User: The target is an archaeal polymerase nucleotidyl transferase domain-containing protein.

Target sequence: MEIIERRKKERTRIIEEAREWVSTLGFRLTVILIGSYARGDFNLWSDVDILLVSDVFQGNPLNRLKMVNPPPGYEVIPVNTYEFLENMRKKNVLIQEASKHGIILRDDLNLAKHLKKTEEQ

Starting nanobody: EVQLVESGGGLVQPGGSLTLSCAASGFTFGVHLDAWYRQAPGKKRELVAAILLKSLRYYMDSVKGRFTISRDNAKNSVYLQMNSLRAEDTAVYYCARESLIGSDDPSWGQGTLVTVSS

Co-folded model of the target and the binder:
């Protein structure tokens, strides 16, 4: 079905655009794509939802967003490592979504291992 | 610091619809998650739907396609549109707000009862 191929191409294009934008950021980051593009159930109106983790993020969220200047159509959650780990401890909806469906775009902080299910050893 | 008040619950027949509202009062600054949970008698509280920022939305599998969460930032309100209601949707519905910045526990409303019964 041509619709399925168009959706796969669109998802791939969005992921590659996100990686390209992330590559322009000049500090250490862990970057996780979440939301409908990560799940695959996006539509033409969907935002690109990004969890950004970096210790450069301190204080007011608006100041954090100015540091990254996300492209139009992006929804960015800018947390530091402490906040990320607190959300992990709480196992809140953000972390459940990131663990189940998140796509790791960059992992300078080596945090992706915390999101994976514990595999049997 | 933030107070959450749910409304819109009631008795409805199977196949019917309800809109739940959650009005937040008090100031919330930062990035936060708004969610609807439900709890049936004798059951665990379960996450029904969540919304983050402008448009990130989550739904439990059994309500996908029937329920829609939305948020109106100007009214500081969160909504749950529930369509095609089933008997198993009967529960007390709670709204919750959780800051993703910092370590605070979620704020909870008092709950609103939804009963789906003929």
């Amino acid at each position: 079905m041509e619709i399925i191929e168009r959706r796969k191409k669109e998802r791939t294009r969005i992921i590659e655009e996100a990686r390209e934008w992330v590559s322009t950021l000049g500090f250490r980051l862990t970057v996780i794509l979440i939301g409908s593009y990560a799940r695959g159930d996006f539509n033409l109106w969907s935002d690109v939802d990004i969890l950004l983790v970096s210790d450069v993020f301190q204080g007011n969220p608006l100041n954090r967003l100015k540091m990254v200047n996300p492209p139009p159509g992006y929804e960015v959650i800018p947390v530091n490592t402490y906040e990320f780990l607190e959300n992990m401890r709480k196992k809140n909806v953000l972390i459940q979504e990131a663990s189940k469906h998140g796509i790791i775009l960059r992992d300078d902080l080596n945090l992706a291992k915390h999101l994976k299910k514990t595999e049997e050893q | 610091e933030v107070q959450l008040v749910e409304s819109g619950g009631g008795l409805v027949q199977p196949g019917g619809s309800l809109t739940l509202s959650c009005a937040a009062s008090g100031f919330t600054f930062g990035v936060h998650l708004d969610a609807w949970y439900r709890q049936a008698p004798g059951k665990k509280r379960e996450l029904v739907a969540a919304i983050l920022l402008k448009s990130l939305r989550y739904y439990m599998d059994s309500v996908k396609g029937r329920f829609t969460i939305s948020r109106d930032n100007a009214k500081n309100s969160v909504y749950l549109q529930m369509n095609s209601l089933r008997a198993e949707d009967t529960a007390v519905y709670y709204c919750a707000r959780e800051s993703l910045i910092g370590s605070d526990d979620p704020s909870w409303g008092q709950g609103t009862l939804v009963t789906v019964s003929s």

Expert: Every structure and outcome here is a computed prediction, with no binding measurements behind it.

User: Numbering each chain sequentially, what do the binder mutations Glu98→Asp and Gly102→Ser in CDR3 do?

Expert: Together they are expected to help, and this variant becomes the current lead. The starting nanobody has no reliable placement on the target. Now Asp98 forms a salt bridge with target Lys90 and a hydrogen bond to target Asn92, while Ser102 makes a backbone hydrogen bond with that same lysine. Neither mutation can take the credit alone.

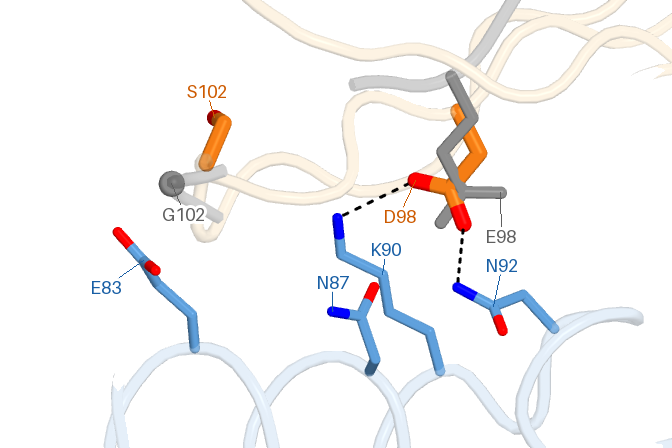
Glu98→Asp and Gly102→Ser, with old side chains gray, new ones orange, and target Glu83, Asn87, Lys90 and Asn92 blue. Dashes in these pictures mark polar contacts in a single prediction; the text follows the consensus of the predictions, so the two can differ.

User: What about Asp98→Asn?

Expert: That is expected to hurt badly. Asparagine has nearly aspartate's shape but cannot form the salt bridge to target Lys90, and the binder's placement becomes uncertain. This suggests the charge matters in this design.

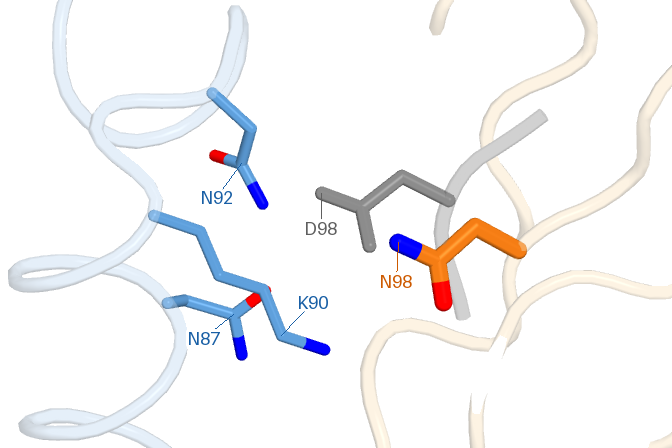
Asp98→Asn beside target Asn87, Lys90 and Asn92.

User: And Arg57→Gly in CDR2 with Leu100→Arg in CDR3?

Expert: The pair is expected to hurt greatly. In the current lead, Arg57 has a backbone hydrogen bond with target Arg39, while Leu100 has one with target Asn87 and rests against target Leu94. The variant yields no convincing complex, and either mutation could be responsible.

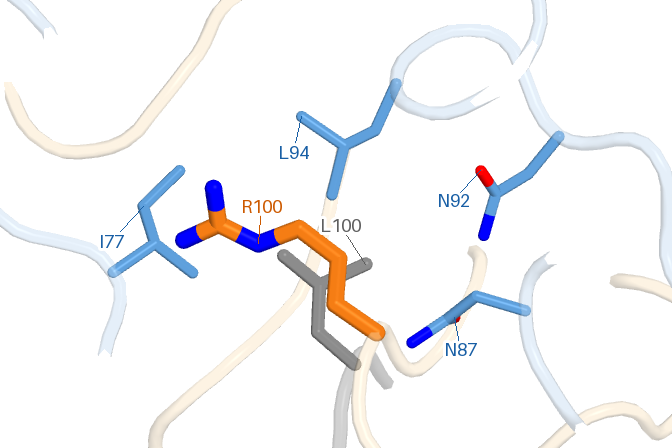
Leu100→Arg overlaid on the earlier design's pose, near target Ile77, Asn87 and Leu94.

User: How does Gly30→Val in CDR1 fare with Leu100→Asn?

Expert: It is expected to hurt severely. Gly30 only grazes target Pro61, whereas Leu100 makes a nonpolar contact with target Leu94 that a polar amide may suit poorly. The variant has no dependable docking in which to check that idea.

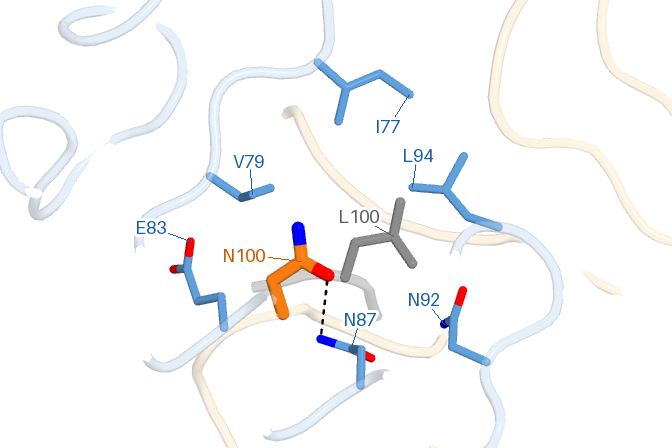
Leu100→Asn among target Ile77, Val79, Asn87 and Leu94.

User: What happens with Leu56→Arg in CDR2 plus Leu100→Met?

Expert: These too are expected to hurt badly. Leu56 lies against target Asp49, so arginine might seem a natural partner, and methionine keeps position 100 hydrophobic. Yet no clear binding mode emerges, and the old contacts do not say why.

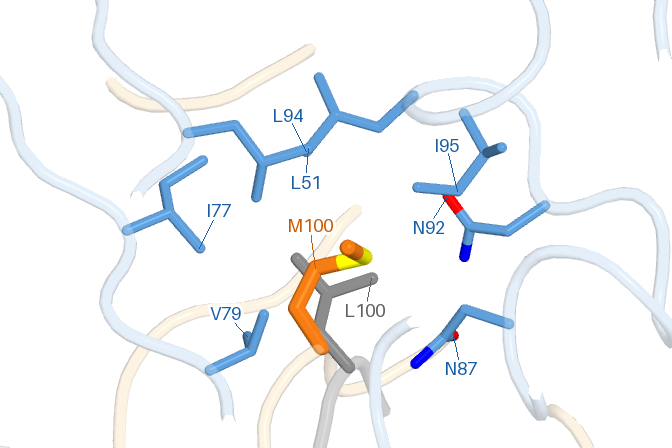
Leu100→Met with target Leu51, Ile77, Val79, Leu94 and Ile95.

User: Consider Leu100→Gly with Ser102→Ala.

Expert: The combination is expected to hurt a great deal, leaving the binder without a settled position. Backbone hydrogen bonds like those to target Asn87 and Lys90 need no particular side chain, but glycine removes the group touching target Leu94 and may loosen the loop.

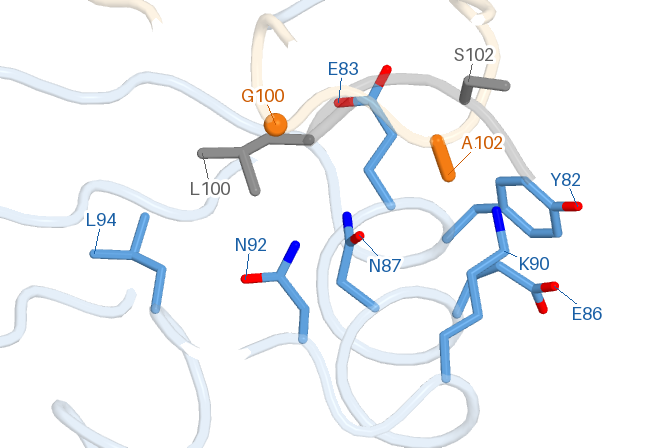
Leu100→Gly and Ser102→Ala near target Asn87, Lys90 and Leu94.

User: What does Leu100→Thr do alone?

Expert: It is expected to hurt, and the docking becomes unreliable. This isolates position 100: threonine, shorter and more polar, probably cannot reproduce leucine's fit against target Leu94.

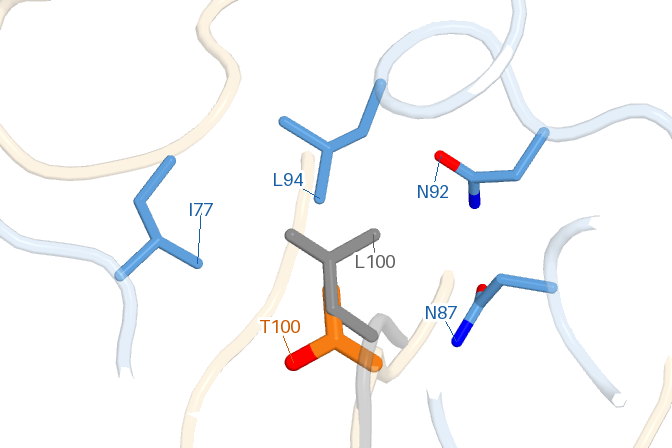
Leu100→Thr beside target Ile77, Asn87, Asn92 and Leu94.

User: And Asp98→Ser with Ser103→Gly, both in CDR3?

Expert: Together they are expected to hurt. Serine cannot keep Asp98's salt bridge to target Lys90. Ser103 sits against target Glu86 and has a backbone hydrogen bond with target Arg89, which a more flexible glycine might disturb. No trustworthy placement remains.

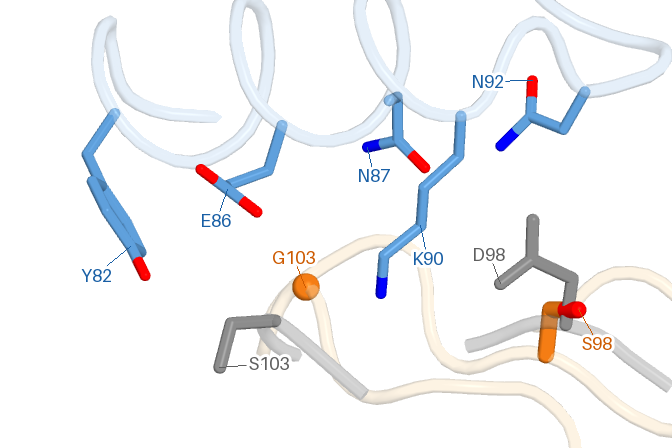
Asp98→Ser and Ser103→Gly with target Glu86, Lys90 and Asn92.

User: How about Leu100→His?

Expert: This mutation is expected to hurt sharply, and the complex becomes uncertain. A flat, polar ring is presumably a poor substitute for leucine's branched hydrocarbon next to target Leu94.

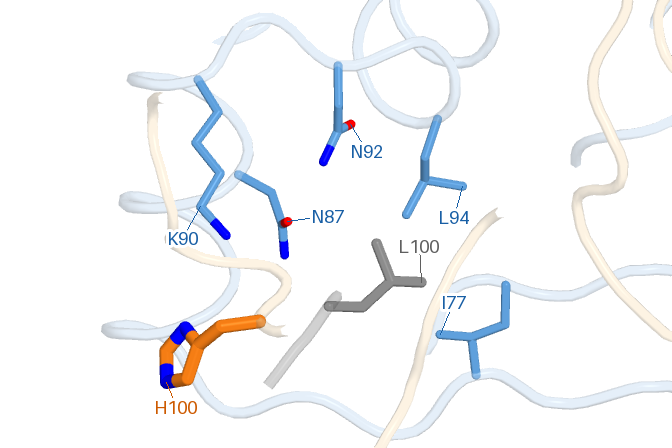
Leu100→His superimposed on the earlier design's pose, near target Ile77, Asn87 and Leu94.

User: What comes of Leu33→Tyr in CDR1 with Ser103→Gly?

Expert: They are expected to hurt heavily, with no credible docking. Leu33 touches target Val93, where a bulkier tyrosine may not fit, and glycine removes the side chain near target Glu86. The two effects cannot be separated.

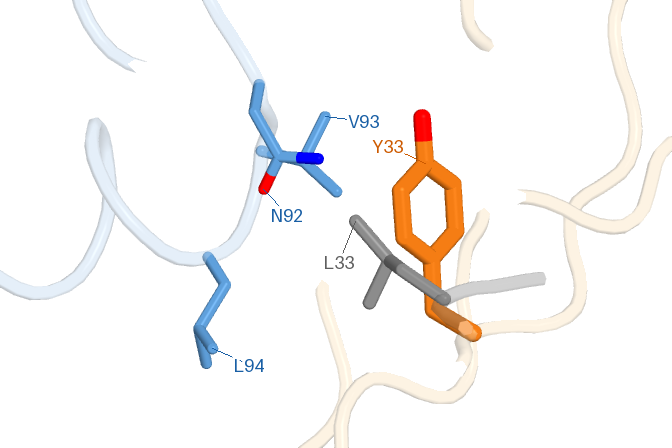
Leu33→Tyr beside target Asn92, Val93 and Leu94.

User: And Leu56→Tyr with Asp98→Gln?

Expert: They are expected to make little difference, so the current lead stays. Tyr56 trades leucine's contact with target Asp49 for packing against target Ile34, Gly35 and Leu94, and binder Ser55 gains a hydrogen bond to that aspartate. Meanwhile, Gln98 only brushes target Lys90 and Asn92, and binder Ser103 stops touching target Glu86. Gains in CDR2 may offset losses in CDR3, so the salt bridge appears dispensable in some settings.

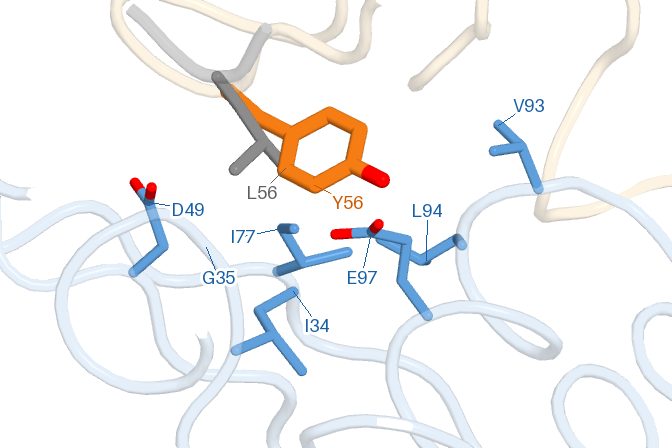
Leu56→Tyr among target Ile34, Gly35, Asp49 and Leu94.

User: What does Val31→Ile in CDR1 do?

Expert: It is expected to help greatly, and the variant becomes the current lead. Valine touches target Pro61, while isoleucine, one carbon larger, reaches target Pro78 too. Elsewhere, binder Leu33 gains contact with target Asn92, and binder Lys54 and Ser55 gain backbone hydrogen bonds with target Glu75. Spanning the nonpolar proline rings may help seat the neighbouring loop.

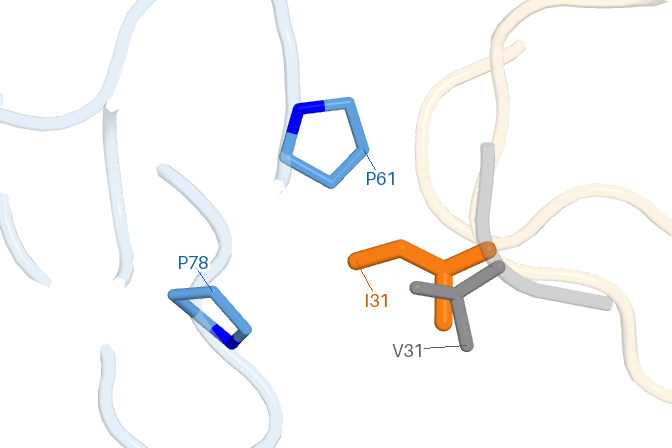
Val31→Ile with target Pro61 and Pro78.

User: How does Leu33→Ile compare?

Expert: It is expected to hurt badly. Leucine nestles against target Asn92 and Val93, but with its isomer the binder has no reliable placement. Since size and hydrophobicity hardly change, branching closer to the backbone is the likely problem.

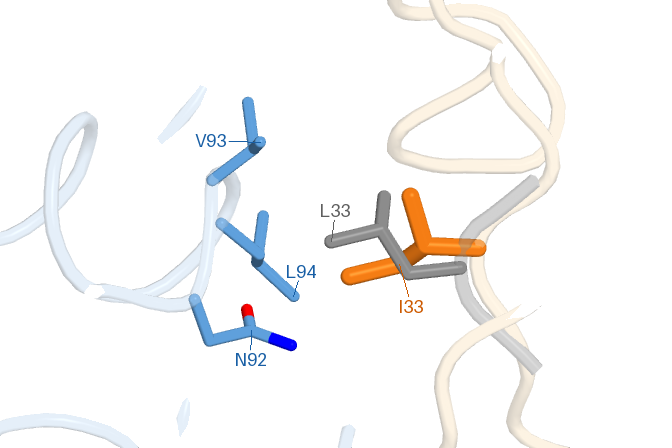
Leu33→Ile near target Asn92, Val93 and Leu94.

User: What about Ser55→His in CDR2 with Ser102→Tyr?

Expert: This pair is expected to hurt severely. Ser55 hydrogen-bonds to target Asp47 and Glu75, whereas histidine merely skims the aspartate. Tyr102 loses the backbone bond with target Lys90 and finds no lasting partner. Binder Leu33, Lys54 and Ser103 also lose contacts, suggesting that one or both rings are too bulky.

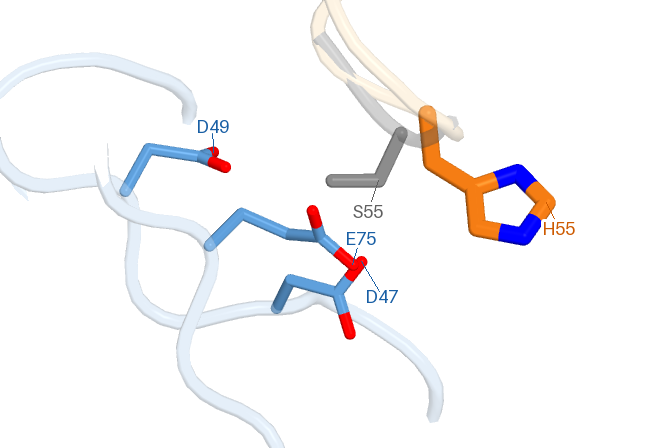
Ser55→His beside target Asp47, Asp49 and Glu75.

User: And Ile31→Arg with Leu100→Ile?

Expert: They are expected to hurt greatly, and no convincing complex appears. Arginine brings a charge to the position touching target Pro61 and Pro78, while isoleucine alters the shape facing target Leu94. Either could spoil the fit.

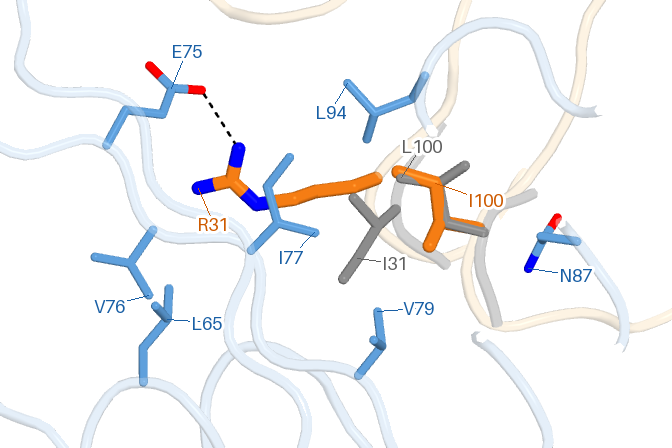
Ile31→Arg and Leu100→Ile with target Leu65, Glu75, Ile77, Asn87 and Leu94.

User: What is the effect of Gly30→Phe?

Expert: It is expected to hurt. Glycine scarcely reaches target Pro61, while phenylalanine lies against both it and target Leu62, but binder Leu33 loses its contact with target Asn92. The added packing may come at the price of shifting CDR1.

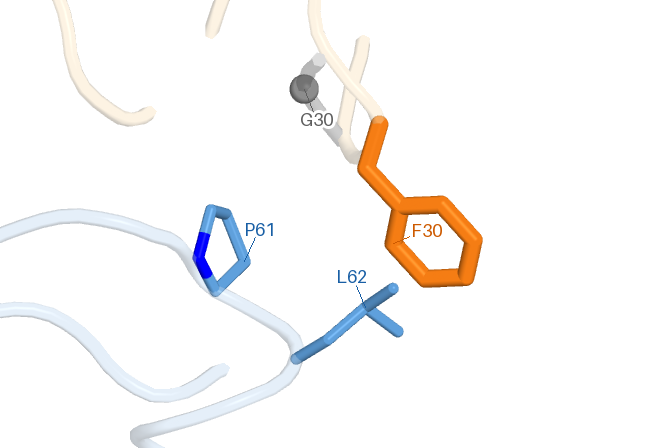
Gly30→Phe near target Pro61 and Leu62, with the old binder overlaid on the new pose.

User: How do Ser99→Asn and Ile101→Leu in CDR3 fare?

Expert: They are expected to help, and both join the current lead. Position 99 keeps its backbone hydrogen bond with target Lys90. Leu101 retains isoleucine's contacts with target Pro61 and Glu83 and adds target Arg64, although binder Lys54 no longer packs against target Glu75. Leucine's different reach is a plausible reason, but neither mutation appears alone.

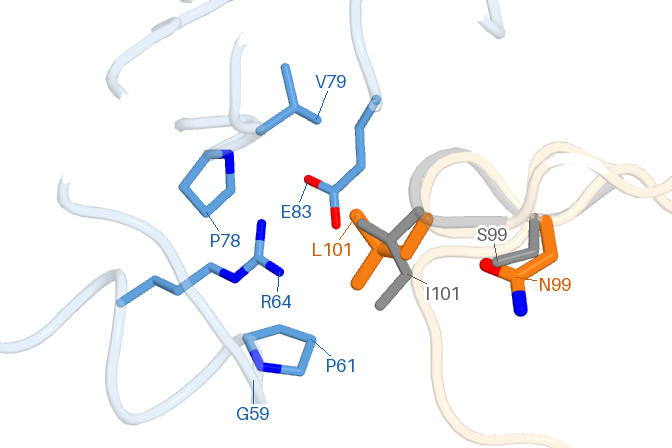
Ser99→Asn and Ile101→Leu among target Pro61, Arg64 and Glu83.

User: And Tyr58→Trp in CDR2 with Leu100→Asp?

Expert: The combination is expected to hurt badly, leaving the docking unresolved. Tyr58 rests on target Val93 and Glu97, where tryptophan may be too large. Aspartate puts a charge where Leu100 packs against target Asn87 and Leu94, which is probably costly.

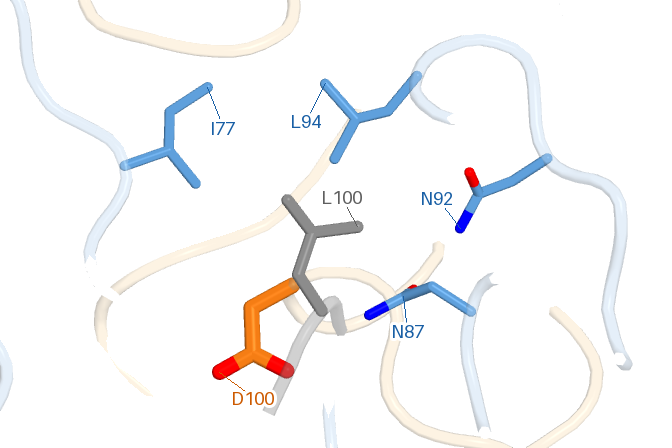
Leu100→Asp placed on the earlier design's pose, beside target Ile77, Asn87 and Leu94.

User: Which design comes out best overall?

Expert: The one carrying Val31→Ile, Glu98→Asp, Ser99→Asn, Ile101→Leu and Gly102→Ser. Together these are expected to help greatly relative to the start, and the interface is predicted with confidence.

Final sequence: EVQLVESGGGLVQPGGSLTLSCAASGFTFGIHLDAWYRQAPGKKRELVAAILLKSLRYYMDSVKGRFTISRDNAKNSVYLQMNSLRAEDTAVYYCARDNLLSSDDPSWGQGTLVTVSS

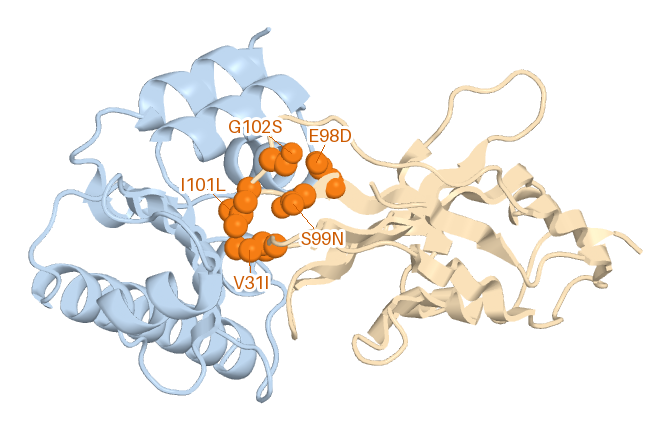
The whole final complex, with the target pale blue, the binder pale orange and side chains that differ from the start as orange spheres.

User: What does this target want from a binder?

Expert: The predictions favor precisely shaped hydrophobic side chains: Ile31 against target Pro61, Leu33 against target Asn92 and Val93, and Leu100 against target Asn87 and Leu94. Leu101 extends this packing to target Arg64 and Glu83, while binder Leu52 and Leu53 cover target Ile77.

They also favor compact polar residues. Ser55 hydrogen-bonds to the target's acidic Asp47, Asp49 and Glu75. Binder Asp98 and Asp105 pair with target Lys90 and Arg89 respectively, and CDR3 adds backbone hydrogen bonds along that stretch.

The predictions argue against replacing Leu100, changing the branching at 33, putting a large ring at 30, or neutralizing Asp98 without gains elsewhere. Less certainly, because these mutations come only in pairs, they disfavor a charge at 31, rings at 55 and 102, and glycine at 103.